The starting design was a 116-residue nanobody against a Thermoplasmata protein containing a formylmethanofuran dehydrogenase subunit E domain. All structures here are models, and all binding outcomes are predictions drawn from them.

Target: MLSEEEAKKFHGHLGPYLLLGYIAGKYAVDKLKPKNEFELKAMIKCPLKTPFSCAIDGLQCSSSCTFGKGNIKVEDGNDIEVEVGSGDKRIFFKVRKEVLKKLEELDMQEGIKWLRSLQVEEIYEIE

Starting nanobody: EVKLVESGGGLVQPGGSLRLSCAASGSSLDVLFTGWYRQTPGKQRDLVADIAISGRLFYGDSVKGRFTISRDNTKNTVYLQMNSLKPEDTAVYYCYGLYKDRGAYWGQGTQVTVSS

Co-folded model of the target and the binder:
Amino acid sequence: MLSEEEAKKFHGHLGPYLLLGYIAGKYAVDKLKPKNEFELKAMIKCPLKTPFSCAIDGLQCSSSCTFGKGNIKVEDGNDIEVEVGSGDKRIFFKVRKEVLKKLEELDMQEGIKWLRSLQVEEIYEIE
Amino acid sequence: EVKLVESGGGLVQPGGSLRLSCAASGSSLDVLFTGWYRQTPGKQRDLVADIAISGRLFYGDSVKGRFTISRDNTKNTVYLQMNSLKPEDTAVYYCYGLYKDRGAYWGQGTQVTVSS
Repeated sequence: MLSEEEAKKFHGHLGPYLLLGYIAGKYAVDKLKPKNEFELKAMIKCPLKTPFSCAIDGLQCSSSCTFGKGNIKVEDGNDIEVEVGSGDKRIFFKVRKEVLKKLEELDMQEGIKWLRSLQVEEIYEIE
Repeated sequence: EVKLVESGGGLVQPGGSLRLSCAASGSSLDVLFTGWYRQTPGKQRDLVADIAISGRLFYGDSVKGRFTISRDNTKNTVYLQMNSLKPEDTAVYYCYGLYKDRGAYWGQGTQVTVSS
């Protein structure tokens, strides 16, 4: 998995939506413990416009599920939903609505500081 | 450096009320968010209520209509009025603040116990 600094270099900047996707992918990797970069398959549903679509890049960086390998699927949606799986195991993430609303109140740097103060389960409903 | 101090926790019977206070120490605080999370043993912290800099209020679904958050900017203090308390409200309640150019800070927590 890429570090957050490597994800920043890939994407061009580190914003809260990049971090949202990165957090979900990192949590999934830590739980599923894939043996290689081909084992995981991901799906992300989000608005296909910036800033929301930046979560796609973050997810790719932490999960190693990438468009080029064909192991990530991207769908248009109204909020941010992520599914990561390995064989029979799956983790589903749905961003909590209050998180999205609170990010609207914050500039980019304060949004990052805020997300880092939370545990993953405070950011996402996780199944 | 910001320090948050909670007070007002305690033991209360079901249907009772408590008022939590949280005082923030520090000069010239620009508060972006301030409010309360709670945690039961073995679970993650959940949002109870907070106030954005805009004045917008956020409440967790389980406390809407029973809890009221307010703040006094002259005292750097946030309050949580908890009414119609239920056994499931039993938790450690943590004060929280996000401050411009300083980041996020958490209090040490105050125990609220709702039991007969």

Numbering runs sequentially along each chain, with no antibody scheme. The nanobody lay against a mostly helical, heavily charged surface. Its L32, F33, F58, Y96 and L98 packed on a stretch running from target K101 to W114. Its D50 and R56 formed salt bridges from CDR2, and its framework reached target E98, E121 and E122. Each mutant was compared with the reference, the best design up to that point.

## Mutant 1: R56K, K100D

In CDR2, R56 formed salt bridges with target E104 and E105 but sat near the positive K101. In CDR3, K100 grazed target E110. The mutant gained predicted affinity and became the reference.

K56 kept the E105 bridge, and D100 paired with target K113. The pose shifted, costing L32 and F33 some packing, while framework Y37, D46 and D61 gained polar contacts with target W114, R96 and K101, respectively. Better charge matching may explain the gain.

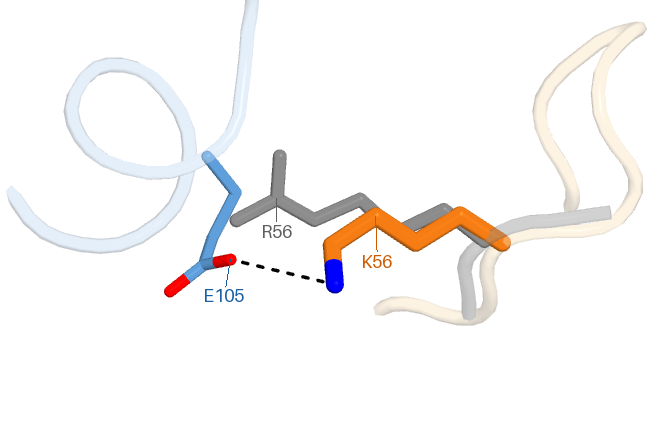
R56K near target E105, with the old binder overlaid on the new pose, the old side chain gray, the new one orange and the target blue. Only one of the repeated predictions is pictured each time, with dashes for its possible hydrogen bonds; the text counts only contacts that most of the models share.

## Mutant 2: V31F, T34I, R102G

V31 and T34 in CDR1 and R102 in CDR3 had no steady target contact. Against the reference, the mutant was predicted to bind tighter, and all three changes were kept.

The new residues made no steady contact either, suggesting an indirect effect. Elsewhere, L47 and F58 gained packing on target W114 and K101, D100 gained a backbone hydrogen bond to target K113, and A104 left target S117.

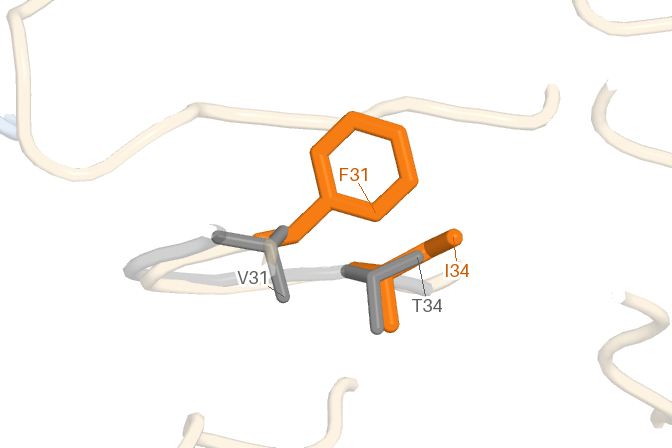
V31F and T34I, with no target residue close enough to draw.

## Mutant 3: L32F, F58W

L32 in CDR1 packed on target K113, and F58 in CDR2 on target K101, K102 and E105. These changes were a large setback for predicted binding.

No reliable pose emerged. Both side chains grew, so crowding is plausible.

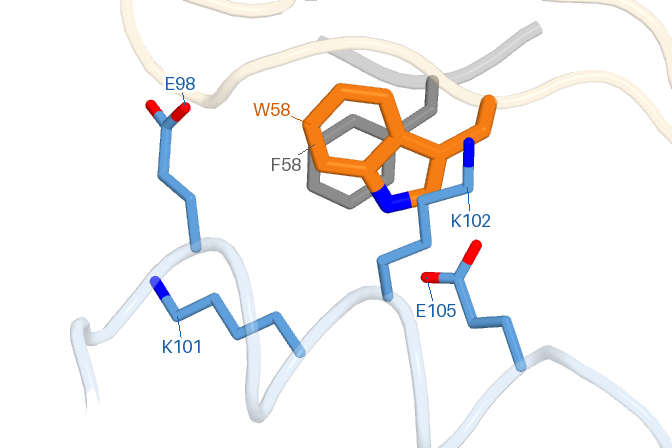
F58W near target E98, K101, K102 and E105.

## Mutant 4: D50E, L98Q

D50 formed a salt bridge with target K102, and L98 in CDR3 packed on target K113, W114 and S117. With these changes, the target was expected to find the nanobody a far looser partner.

The model could not place it confidently. A longer acid may misalign the bridge, and polar glutamine may suit the tryptophan surface less than leucine.

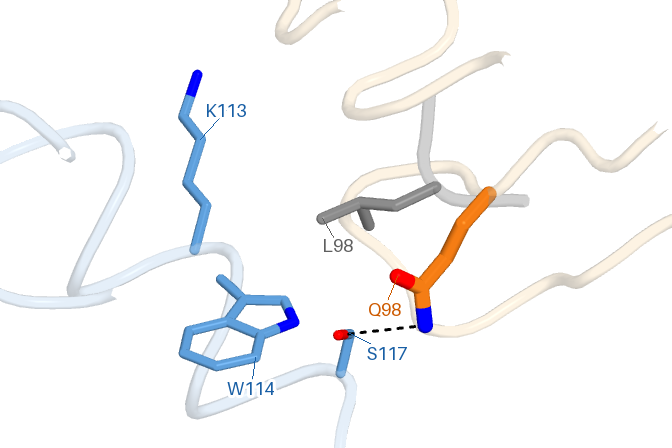
L98Q near target K113, W114 and S117.

## Mutant 5: L29S, G103I

Neither L29 in CDR1 nor G103 in CDR3 steadily touched the target. The mutant's predicted binding was judged better, making it the reference.

Both positions stayed out of steady contact. Y96 gained packing on target S117, while L47 and F58 lost their packing on target W114 and K101. These contacts do not clearly explain the gain.

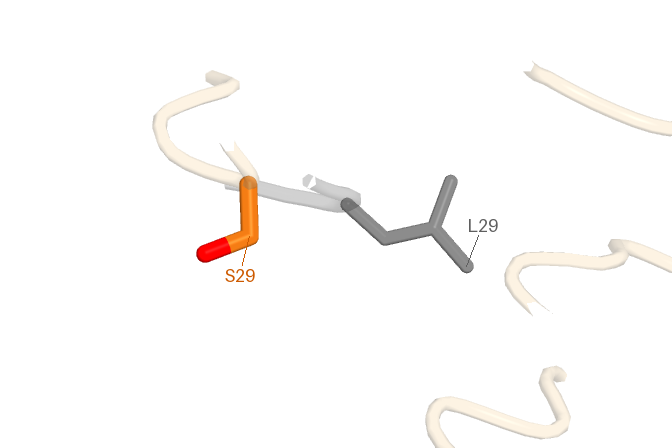
L29S, with the old binder overlaid on the new pose and no target residue close enough to draw.

## Mutant 6: F58D, Y96R

F58 packed on target K102, E105 and L106, while Y96 packed on and hydrogen-bonded to target S117. The changes led to a large loss of predicted affinity.

The pose was uncertain. Trading two aromatic rings for charges probably sacrificed close packing.

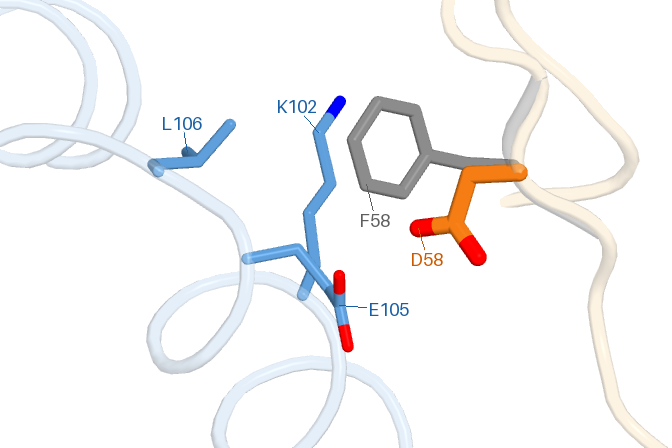
F58D, overlaid on the earlier pose, near target K102, E105 and L106.

## Mutant 7: F33L, D50E, K56Y

F33 in CDR1 packed on target K102, L106 and W114, while D50 and K56 bridged to target K102 and E105. The mutant lost much of its predicted affinity.

No trustworthy complex was obtained. Tyrosine cannot form lysine's salt bridge, and leucine offers less surface than phenylalanine, so several losses may have combined.

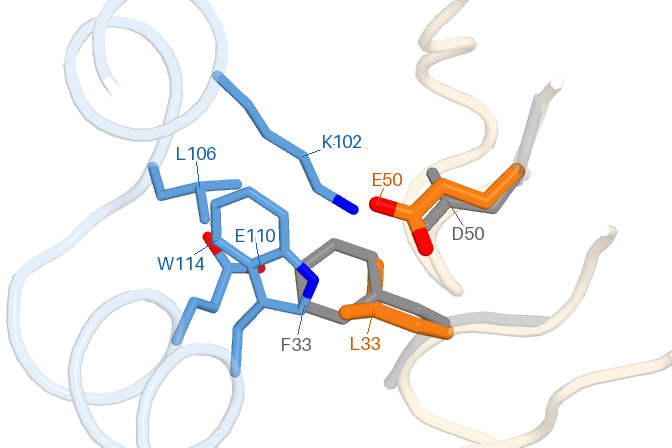
F33L and D50E, overlaid on the earlier pose, near target K102, L106, E110 and W114.

## Mutant 8: F33M, D50Q, K56Y

These changes replaced the same ring, on target K102, L106 and W114, and the same two salt-bridging residues. Relative to the reference, modelled binding was far weaker.

Again the pose was unresolved. Both charges were gone, and flexible methionine may be a poor substitute for a flat ring.

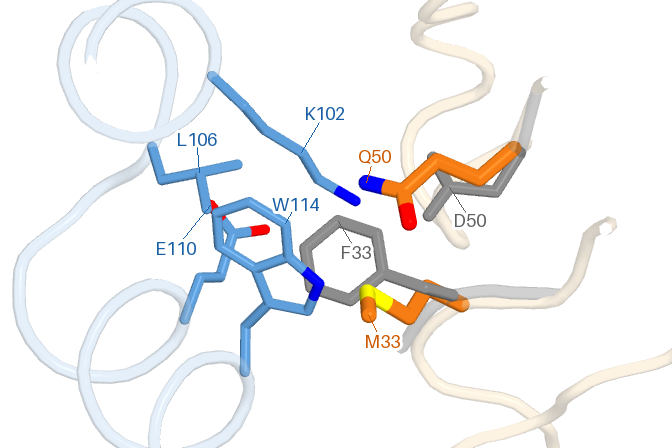
F33M and D50Q, overlaid on the earlier pose, near target K102, L106, E110 and W114.

## Mutant 9: F58W, Y96W, L98V

F58 lay on target K102, E105 and L106, Y96 on target S117, and L98 on target K113, W114 and S117. Together, the changes badly set back predicted binding.

There was no dependable pose. All three residues remained hydrophobic, which suggests that shape mattered too.

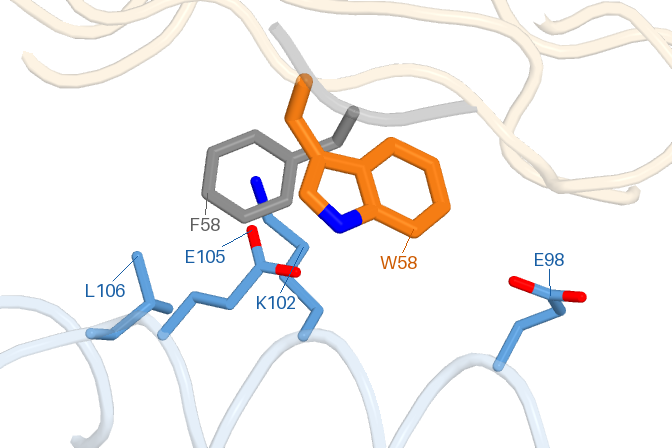
F58W near target E98, K102, E105 and L106.

## Mutant 10: I53S, Y99E

I53 in CDR2 and Y99 in CDR3 lacked steady target contacts. The target was predicted to find this mutant a tighter partner, and it became the reference.

Both new residues were more polar, but neither made a steady contact, so the interface offers no explanation.

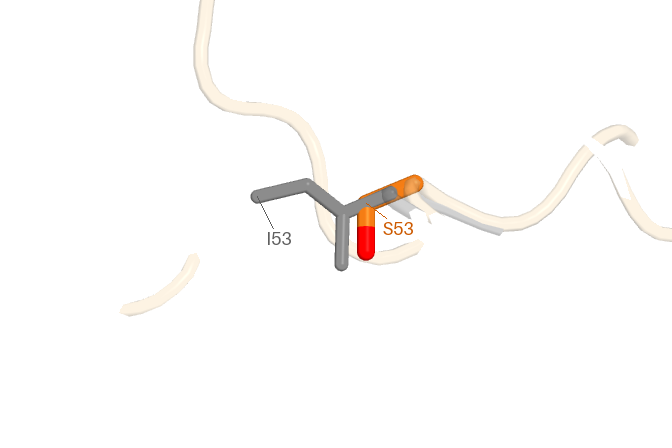
I53S, with no target residue close enough to draw.

## Mutant 11: L32T, F33L, G102A

L32 packed on target E110 and K113, F33 packed on target K102, L106 and W114, and G102 brushed target K113. Predicted binding was judged far worse than the reference's.

T32 lost target K113 and L33 lost target L106. New packing by A102 on target K113 and L47 on target K102 apparently did not make up for the smaller CDR1 side chains.

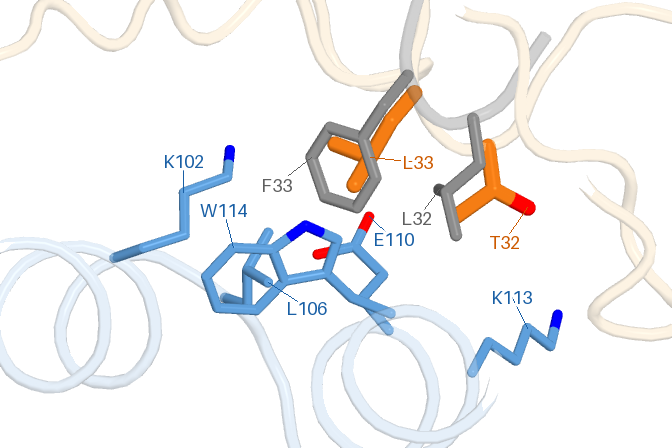
F33L and L32T near target K102, L106, E110, K113 and W114.

## Mutant 12: K56R, D100K

K56 bridged to target E105, and D100 made a backbone hydrogen bond to target K113. Restoring the starting residues brought a predicted loss of affinity.

Both contacts survived, and R56 added a hydrogen bond to the backbone of target E105. Placing a positive K100 near target K113 may have been the cost, though neither change was tested alone.

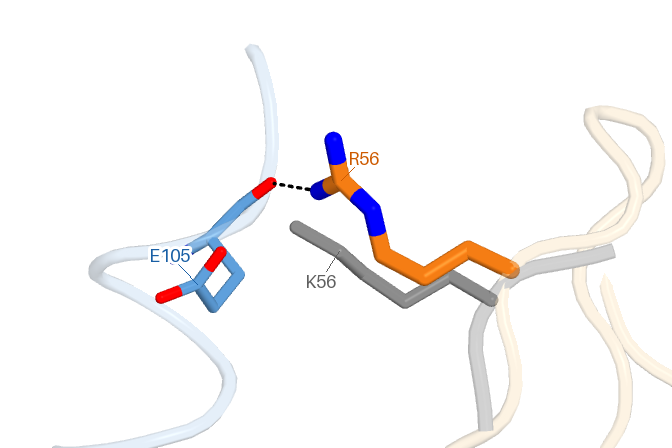
K56R near target E105.

## Mutant 13: L32I, G102S

L32 rested on target E110 and K113, and G102 only grazed the latter. The mutant lost predicted affinity.

I32 kept target K113 but lost E110. S102 skimmed target K113 and R116, and D100 regained its salt bridge to target K113. Isoleucine's branching may fit less well, or the loop may prefer glycine.

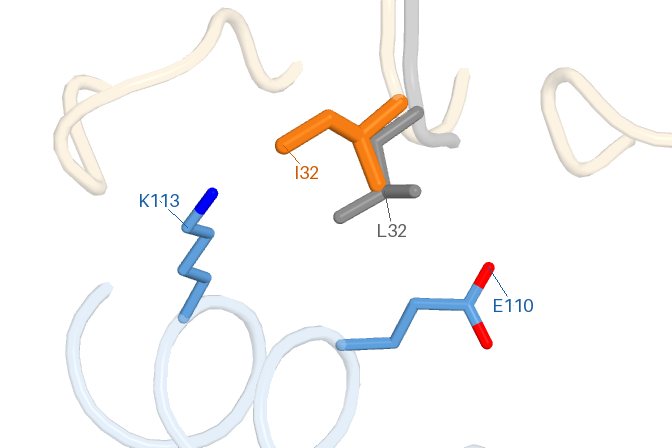
L32I near target E110 and K113.

## Mutant 14: F33Y, K56D, D100V

F33 sat on target K102, L106 and W114, K56 paired with target E105, and D100 hydrogen-bonded through the backbone to target K113. The mutant was computed to bind far more weakly than the reference.

Its placement was uncertain. D56 would face a like charge in target E105, one plausible cause among the three changes.

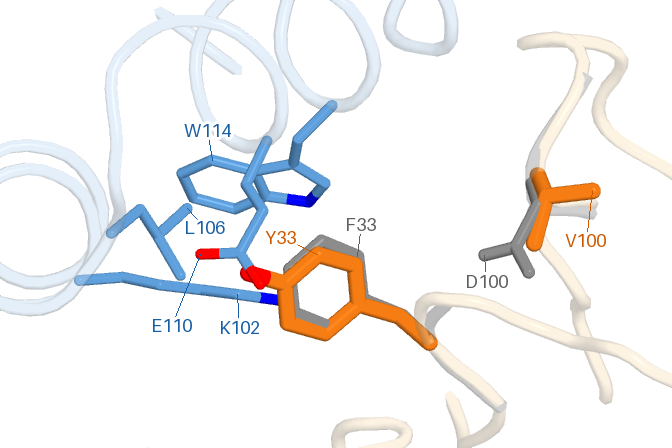
F33Y and D100V, overlaid on the earlier pose, near target K102, L106, E110 and W114.

## Mutant 15: F33R, Y96W

F33 covered target K102, L106 and W114, and Y96 hydrogen-bonded to target S117. The pair was a severe setback for predicted binding.

No convincing pose was found. Arginine would bring positive charge beside target K102, and tryptophan lacks tyrosine's hydroxyl.

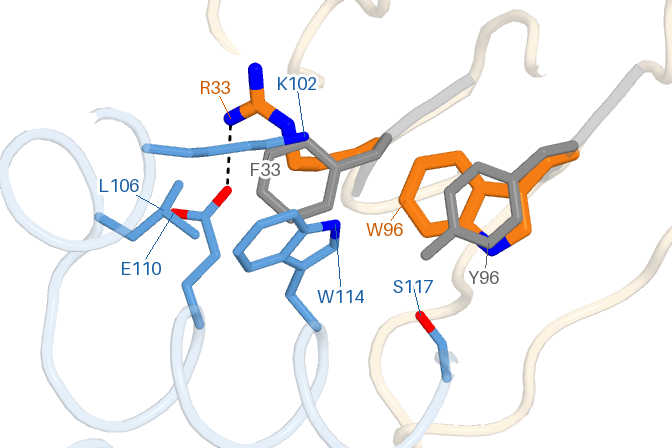
F33R and Y96W near target K102, L106, E110, W114 and S117.

## Mutant 16: F58E, Y96L

F58 packed on target K102 and E105, and Y96 on target S117. This mutant was expected to be a much looser partner for the target.

The model settled on no clear arrangement. Glutamate may repel target E105, and leucine's side chain cannot hydrogen-bond.

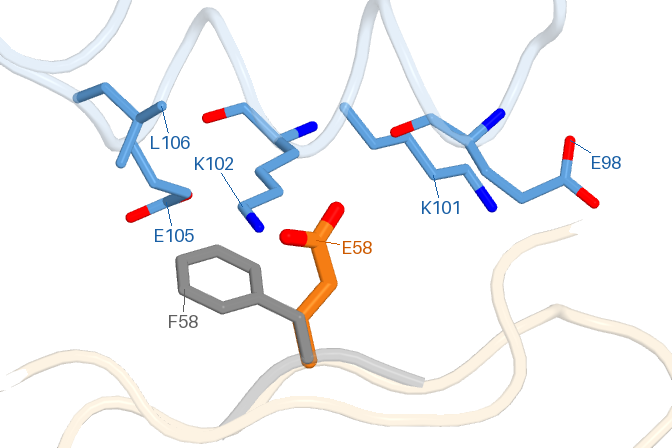
F58E, overlaid on the earlier pose, near target E98, K101, K102, E105 and L106.

## Mutant 17: F33Y, D50G

F33 and D50 both met target K102, and F33 also packed on target L106 and W114. Predicted binding was judged far worse.

The pose was again unreliable. Glycine removed the salt-bridging acid, and tyrosine's hydroxyl may fit poorly in this hydrophobic patch.

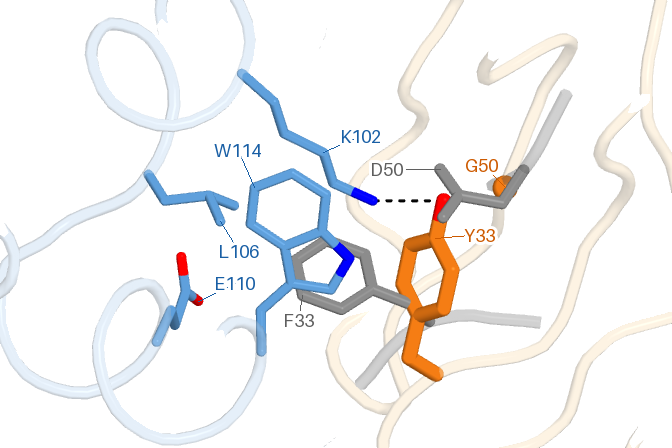
F33Y and D50G near target K102, L106, E110 and W114.

## What the predictions favor

Mutant 10 was the best design, carrying L29S, V31F, T34I, I53S, R56K, Y99E, K100D, R102G and G103I. It was predicted to bind far better than the start, with moderate confidence in its interface.

Final nanobody: EVKLVESGGGLVQPGGSLRLSCAASGSSSDFLFIGWYRQTPGKQRDLVADIASSGKLFYGDSVKGRFTISRDNTKNTVYLQMNSLKPEDTAVYYCYGLEDDGIAYWGQGTQVTVSS

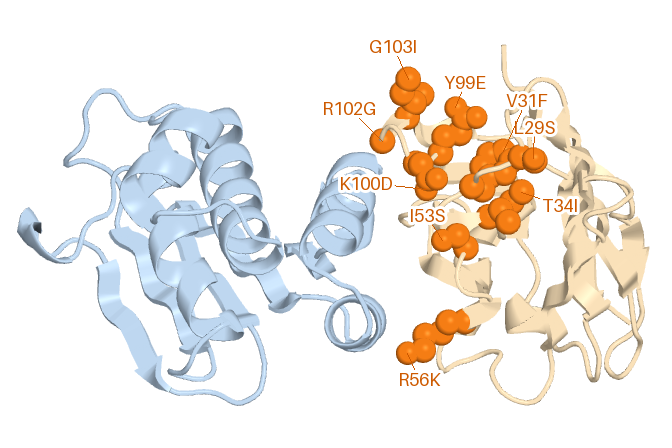
The final complex, with the target pale blue, the nanobody pale orange and the changed side chains as orange spheres.

The predictions favor closely fitted packing around target K102, L106, K113, W114 and S117. On the nanobody, that means aromatic F33 and F58, aliphatic L32 and L98, and Y96 with its hydrogen bond to target S117. Framework Y37 adds a hydrogen bond to target W114.

They also favor complementary charges around that packing: nanobody D50 with target K102, K56 with target E105, and D100 near target K113. Framework R45, D46 and D61 pair with target E122, R96 and K101, respectively.

The changes to avoid are resizing or charging the packing residues and disturbing the CDR2 salt bridges. Every mutant that altered nanobody position 32, 33, 50, 58, 96 or 98 was predicted to bind worse, although changes always came in groups, so none can be blamed alone. The predicted gains came from rematching charges and from loop positions outside direct contact.